Client: The target is a peptidase S24/S26A/S26B/S26C domain-containing protein from Oscillospiraceae.

Target sequence: MSELISPAEFVAVMQESLDRGQEFIFTPSGNSMLPMLDGKHDKVTFSKKPDQLKRYDVAFYVRRKTDQLVLHRMIGFTKDGAYIFCGDNQYSYEYGVGDDDVLAIMTAFTHNGKTYSVNDLSYRFYVRRLMLKKRLRRLCRRLYHQLFDRKQ

Starting minibinder: MTKAEFKRRYRNIRKELRYLRRLINKKRLSKADLKEIRYLLIAITNLINQADSDPGSDKRLVRRLYRRLDRLMKMAAKRDPSIKKLGYMRF

Structure prediction before any mutation:
């Protein structure tokens, strides 16, 4: 059964470990990172964030509007240097996440009982296929709206 | 990790679980006590998860640790229903 944790208390405990240069391992809830993470079952290894996230890093951040903790994939930058995030199982992009909003980076995770590092080739391949699929779907949706919805 | 390293982690986690049990079983729980209980639930979960993630760990002992933690979470939730609201991570 997944653990229910208040945002502020979870962050405090996690940050103690990260400040000591240690990892922090916890099970997320929710389905936004499917198929990579099965909520309530898979574990995520959190590590101290870098000075700046790289494209396709998975990061743990606070959504300032709602004070919610979110674990999503960084997919790009806005013109002013803020991060753009999207869950692996989602299609909507979240804009305007600042570097100061980022609390930790994922460096490892479990999937079907097996542990993967973000440096594993199988993981890198998954990310590449996922992002190509999302880009193609986004393009197809734009073409559909240009060709079909306006005629209605 | 070695068998000796795992046994050291196991003993440490057992020590933290015993401390957590003592806090939960206090006759009166202050706001400070409840804060400490919530902290320990999160911290001990992390420690067990770290032990579980190592291929050299004793799976039977790790399962035993999770069962003890689960029992303590249920006991804590009976003392203060707010404990059931610990930790919403949205993804």
């Amino acid at each position: 059964m997944s653990e229910l944790i208040s945002p502020a208390e979870f962050v405090a405990v996690m940050q103690e470990s990260l400040d000591r240069g240690q990892e922090f391992i916890f099970t997320p809830s929710g389905n936004s990172m499917l198929p990579m993470l099965d909520g309530k079952h898979d574990k995520v290894t959190f590590s101290k964030k870098p000075d700046q996230l790289k494209r396709y890093d998975v990061a743990f951040y606070v959504r300032r509007k709602t004070d919610q903790l979110v674990l999503h994939r960084m997919i790009g930058f806005t013109k002013d240097g803020a991060y753009i995030f999207c869950g692996d199982n989602q299609y909507s992009y979240e804009y305007g996440v600042g570097d100061d909003d980022v609390l930790a980076i994922m460096t490892a995770f479990t999937h079907n009982g097996k542990t993967y590092s973000v440096n594993d080739l199988s993981y890198r391949f998954y990310v590449r296929r996922l992002m190509l699929k999302k880009r193609l779907r986004r393009l197809c949706r734009r073409l559909y709206h240009q060709l079909f919805d306006r005629k209605q | 990790m070695t068998k000796a390293e795992f046994k050291r982690r196991y003993r440490n986690i057992r020590k933290e679980l015993r401390y957590l049990r003592r806090l939960i079983n206090k006759k009166r729980l202050s706001k400070a006590d409840l804060k400490e209980i919530r902290y320990l639930l999160i911290a001990i979960t992390n420690l067990i998860n770290q032990a579980d993630s190592d291929p050299g760990s004793d799976k039977r002992l790790v399962r035993r640790l999770y069962r003890r933690l689960d029992r303590l979470m249920k006991m804590a939730a009976k003392r203060d229903p707010s404990i059931k609201k610990l930790g919403y991570m949205r993804f």

Consultant: Everything said here about structures and binding comes from computed predictions, not from measurements.

Client: What does I42->V + D52->M + K85->A do to the binder? In helix 2, I42 packs against target I5, F10 and V13, and D52 forms a salt bridge with target K43. K85, in helix 4, grazes target I5.

Consultant: This mutant is predicted to bind more weakly, so the starting design remains the baseline. The pose shifts, V42 trades target I5 for F24, M52 finds no steady partner, and A85 skims target L4 and I5. The lost charge pair and the shorter side chain at 42 are both plausible causes.

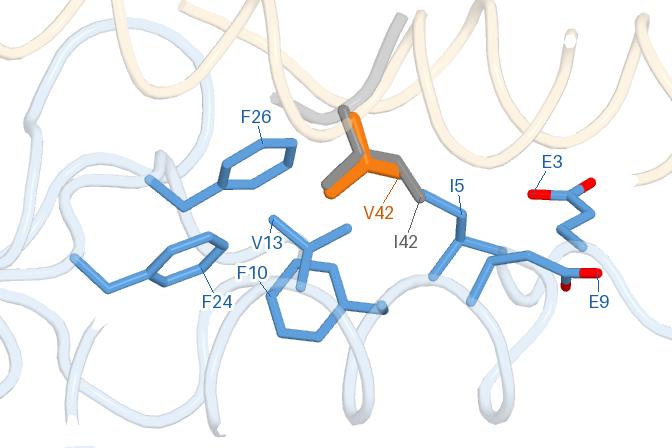
I42->V near target I5, F10, V13 and F24, with the old side chain gray, the new one orange and target residues blue. Each close-up shows one of several predicted models, with close polar atoms joined by dashes; the text counts only contacts that most of the models share.

Client: And Y39->V + N49->M + L86->F? Binder Y39 lies against target V13 and E16, hydrogen bonding to the latter. N49 touches target I25 and K43 and bonds to the I25 backbone, while L86 rests on target L4 and I5.

Consultant: It scores far below the baseline. V39 keeps only target V13, and F86 only I5. M49 packs on target I25, F26 and K43, but methionine cannot replace the amide's hydrogen bond. The pose moves and binder F91 leaves target P28, so the damage probably extends beyond the edited sites.

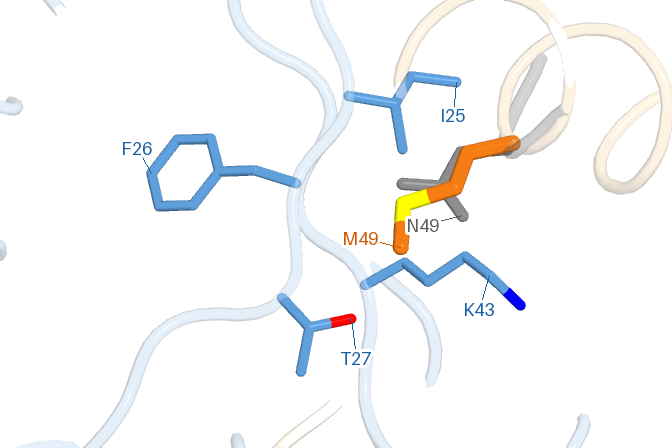
N49->M beside target I25, F26 and K43.

Client: What about N46->L + D52->N + I83->V? Binder N46 sits on target F24 and bonds to the I25 backbone, D52 pairs with target K43, and I83 brushes target L4.

Consultant: It ranks far lower, and the prediction cannot place the binder reliably. Leucine has no polar group to offer the target strand, and asparagine lacks the charge for a salt bridge. Either could matter.

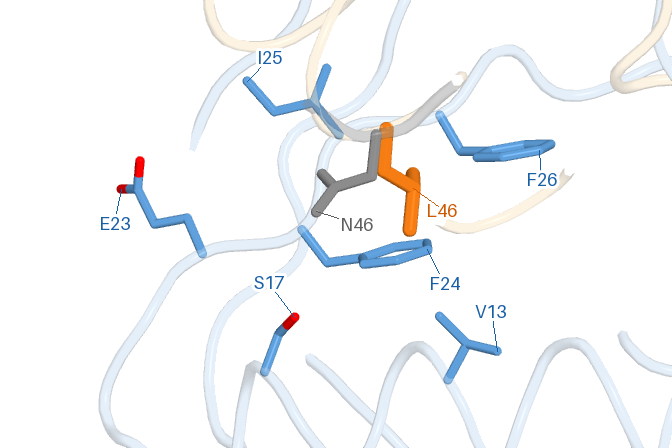
N46->L overlaid on the baseline pose, near target F24 and I25.

Client: How does I83->V fare alone, given that light touch on target L4?

Consultant: It ranks about level, and the baseline stays. V83 still brushes target L4, although binder Y39 no longer packs on target E16. This suggests that the previous mutant's trouble comes from N46->L, D52->N or both.

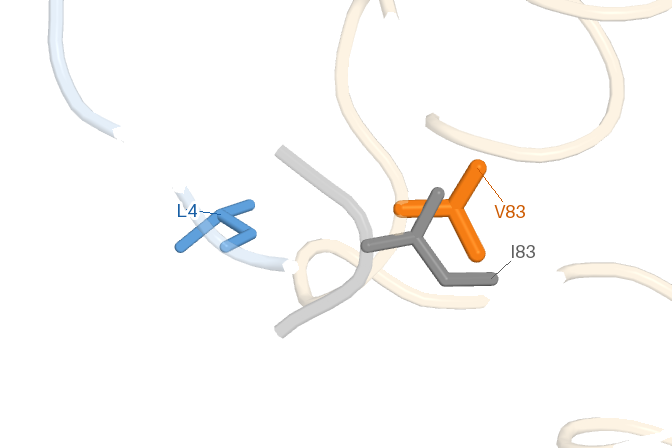
I83->V next to target L4.

Client: What happens with R90->P? This arginine in the binder's terminal loop hardly reaches target L69.

Consultant: The edit is predicted to stabilize the complex and joins the baseline. P90 packs against target F10. Binder I42 also gains target F26, M89 gains F46, and F91 makes a backbone hydrogen bond to S29. Proline's nonpolar ring suits a phenylalanine neighbor, and its restricted backbone may hold the tail in a shape that fits.

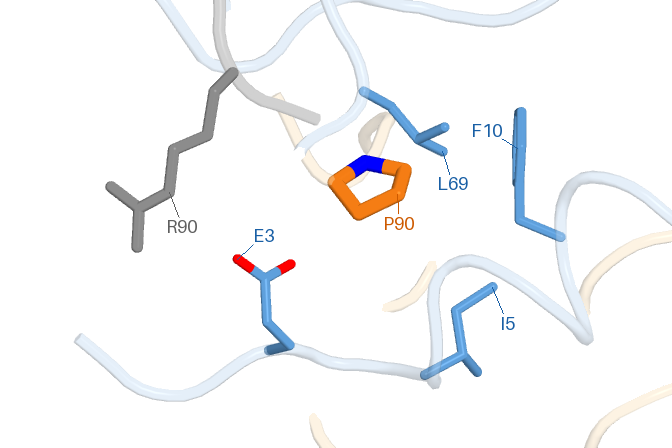
R90->P near target F10 and L69, with the old binder overlaid on the mutant's pose.

Client: Consider I42->Y + D52->Y + F91->L. Binder I42 now covers target I5, F10, V13 and F26, and D52 pairs with K43. F91 nestles among target P28, F60, L69 and L71, with backbone bonds to S29 and G30.

Consultant: The mutant comes out far behind in the prediction, with no trustworthy pose. Tyrosine may crowd the space at 42 and removes the charge at 52, while leucine may underfill the site around 91. Their shares cannot be separated.

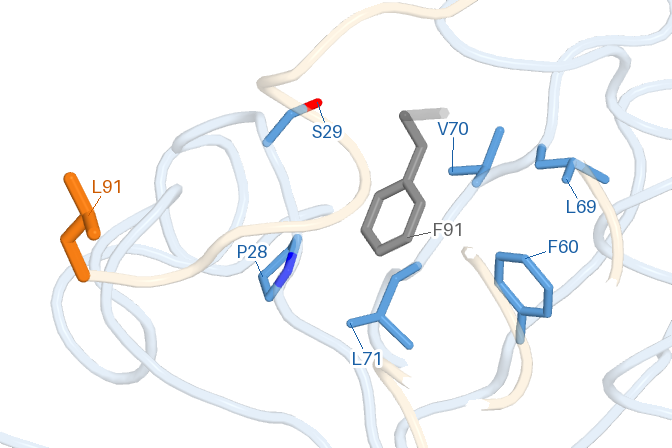
F91->L overlaid on the baseline pose, among target P28, F60, L69 and L71.

Client: What of K84->R + Y88->L + P90->R? Binder K84 leans on target L4, Y88 on target T27, S29 and K40, and P90 on target F10.

Consultant: Much weaker binding is predicted. Neither arginine holds a steady contact, and L88 only grazes target S29. Binder I42 loses target F26, L86 loses L4, and F91 loses its backbone-to-backbone bond with S29. Undoing the proline likely explains part of this, and losing the broad ring at 88 may add to it.

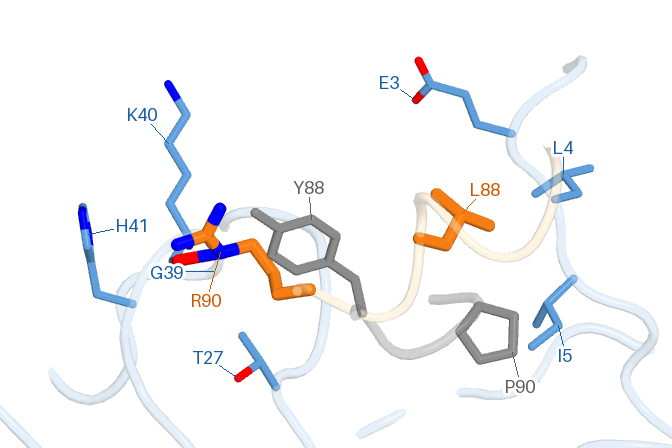
Y88->L + P90->R near target L4, I5, T27 and K40.

Client: And K85->G? In the baseline, this lysine packs against target L4.

Consultant: It scores about the same, so the baseline is unchanged. G85 makes only a glancing contact with target E3. The lysine's packing apparently contributes little.

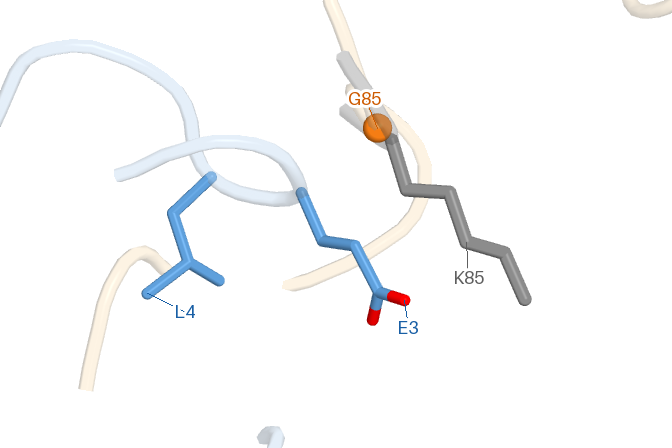
K85->G beside target E3 and L4.

Client: How about I42->Q + T45->N + L86->A? Binder I42 sits on target I5, F10, V13 and F26, T45 on F26, and L86 on L4 and I5.

Consultant: These edits are predicted to destabilize the complex greatly, and no dependable pose emerges. Amides at 42 and 45 would face an oily surface, and alanine has much less reach than leucine. Together they probably strip away too much hydrophobic packing.

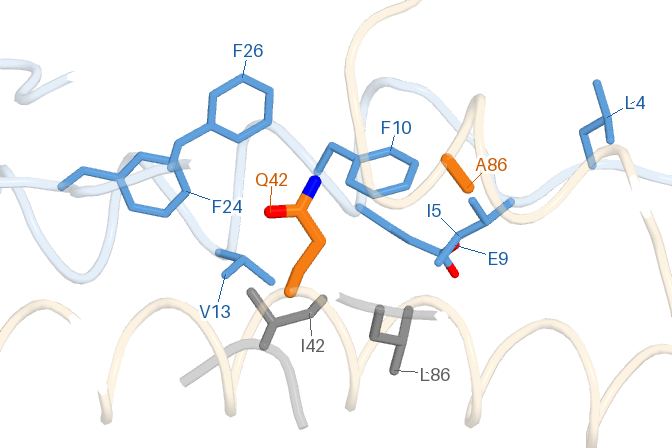
I42->Q + L86->A near target L4, I5, F10, V13 and F26.

Client: What does R38->K + I83->L + K85->E give? Binder R38 packs on target E9 and forms a salt bridge with it. I83 skims target L4, and K85 rests against it.

Consultant: The prediction is essentially a tie, and the baseline stands. K38 preserves both interactions with target E9, L83 has no lasting contact, and E85 brushes target L4. Binder I42 picks up target F24, while M89 loses F60. Either positive side chain seems to serve at 38.

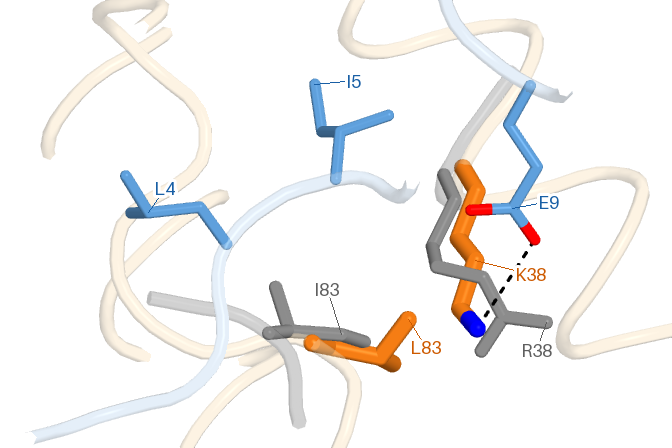
R38->K + I83->L near target E9 and L4.

Client: Take Y39->M + G87->Q + M89->P. Binder Y39 touches target V13 and bonds to E16, and G87 grazes target L4. M89 contacts target F10, F26, T27, P28, F46 and F60, with backbone bonds to T27 and S29.

Consultant: This mutant is predicted to bind more tightly and becomes the baseline. M39 packs on target E9 and V13, and Q87 has no steady partner. P89 keeps just target F26 and its backbone bond to S29, against which it also packs. Binder Y88 gains target L4, P90 gains I5, and F91 gains F10, though L86 loses L4. Adjacent prolines may stiffen the tail and seat their neighbors better, but no single edit can be credited.

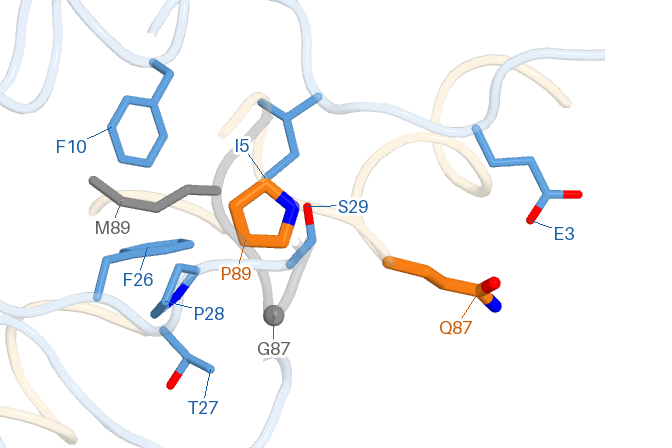
M89->P + G87->Q near target F10, F26, T27, P28 and S29.

Client: What about K35->H + A43->M + N46->Y? Binder K35 lightly touches target E9, and A43 target V13. N46 packs on target F24 and bonds to the I25 backbone.

Consultant: It ranks far below the baseline, and its placement is unreliable. The bulkier residues at 43 and 46 may push helix 2 away. As with leucine at 46, the amide that bonds to the target strand is gone, though neither replacement appears alone.

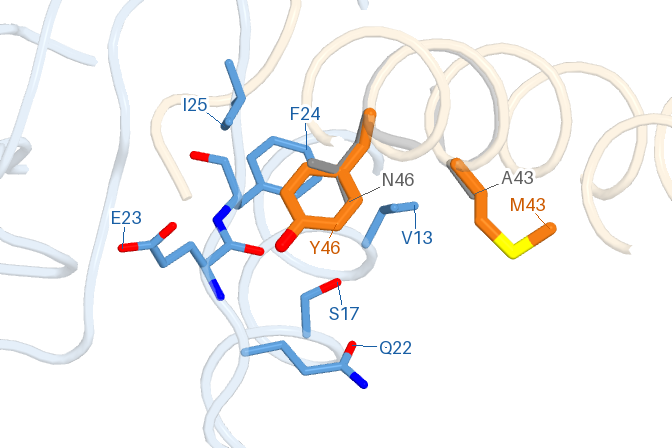
N46->Y + A43->M overlaid on the baseline pose, near target V13, F24 and I25.

Client: And L47->H + S82->A + K85->G? Binder L47 and S82 have no steady target contact, and K85 now only skims target L4 and I5.

Consultant: The mutant comes out behind in the prediction. H47 and G85 hold no contact, and A82 grazes target E3. Binder Y88 exchanges target L4 and K40 for F26, and I42 loses E9. The edited residues' contacts do not explain the drop. Since K85->G is neutral on the earlier baseline, L47->H or S82->A may be acting through the binder's own fold.

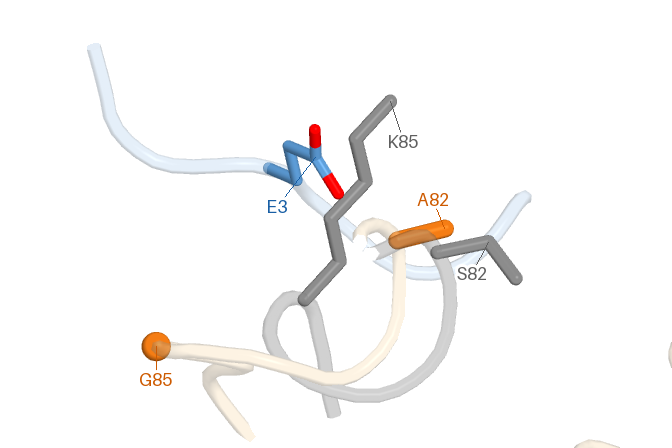
K85->G + S82->A near target E3, with the old binder overlaid on the mutant's pose.

Client: What does A77->G do? It lies in helix 3, without steady target contact.

Consultant: Predicted binding hardly changes, and the baseline is kept. G77 likewise stays clear of the target, and binder Y88 loses target L4. Glycine can loosen a helix, but any such cost seems small here.

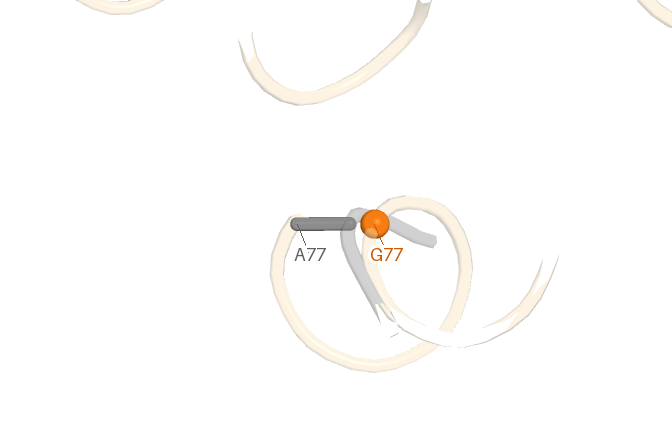
A77->G, with no target residue close enough to be drawn.

Client: How does N49->Q + Q50->G + L86->F do? Binder N49 bonds to the target I25 backbone and touches I25 and K43. Q50 bonds to the target E23 backbone and packs on I25, and L86 rests on target I5.

Consultant: It scores much lower. The longer Q49 bonds to target T27 instead and packs on F26 and K43. G50 scarcely touches target I25, while F86 keeps I5. Binder D52 adds packing on target K43 and S53 bonds to T115, but Y88 loses L4 and P89 stops packing on S29. The new bonds seem a poor substitute for those to target E23 and I25, although F86, present in both mutants that edit N49, could also contribute.

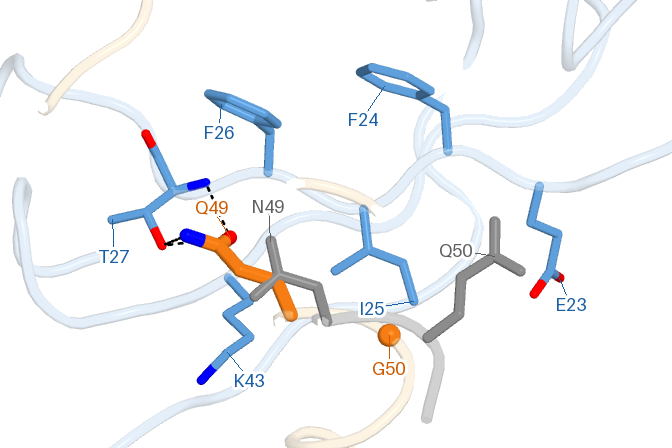
N49->Q + Q50->G along target E23, I25, F26, T27 and K43.

Client: What about F91->Y? The binder's ring sits among target F10, P28, F46, F60, L69 and L71, and its backbone bonds to S29 and G30.

Consultant: The edit is predicted to destabilize the complex and is not kept. Y91 packs only on target S29 and G30, without those backbone bonds. Binder I42 loses target E9, Y88 loses L4, and P89 stops packing on S29. The pocket probably offers neither room nor a partner for the added hydroxyl.

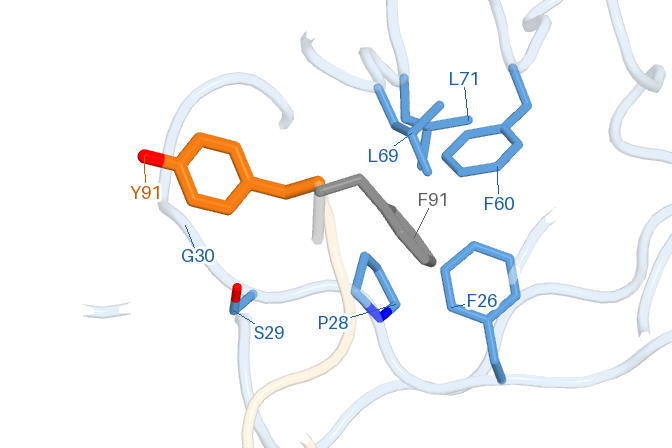
F91->Y near target P28, S29, G30, F60, L69 and L71.

Client: Which design is best overall?

Consultant: The baseline carrying Y39->M + G87->Q + M89->P + R90->P ranks far higher than the start, with a confidently predicted interface.

Final sequence: MTKAEFKRRYRNIRKELRYLRRLINKKRLSKADLKEIRMLLIAITNLINQADSDPGSDKRLVRRLYRRLDRLMKMAAKRDPSIKKLQYPPF

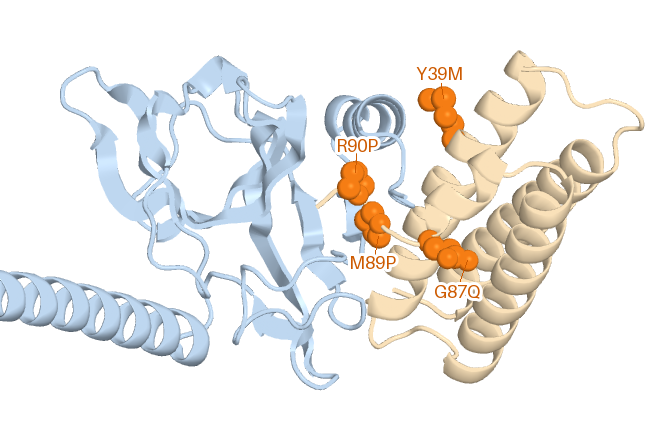
The final complex, with the target pale blue, the binder pale orange and side chains that differ from the start as orange spheres.

Client: What does this target want from a binder?

Consultant: The predictions favor a helix along the target's hydrophobic patch and strand, plus a tail that fills a nonpolar pocket. On the binder's helix 2, that means a positive residue at 38 for target E9, isoleucine at 42 against target F10, V13 and F26, and T45 on F26. Methionine fits at 39, so the bond to target E16 appears dispensable. The amides of binder N46, N49 and Q50 bond to the backbone of target I25 and E23, and an acid at 52 pairs with target K43. Much of this evidence comes from combined edits.

Toward the tail, the predictions favor leucine at 86 on target I5, tyrosine at 88 against target L4 and K40, and proline at 89. Single edits give firmer support to proline at 90, on target F10, and phenylalanine at 91, in the pocket lined by target P28, F46, F60, L69 and L71. Binder positions 77, 83 and 85 tolerate some change. The predictions argue against a hydroxyl at 91, a polar or resized side chain at 42, replacing the strand-binding amides, and removing the charge at 52.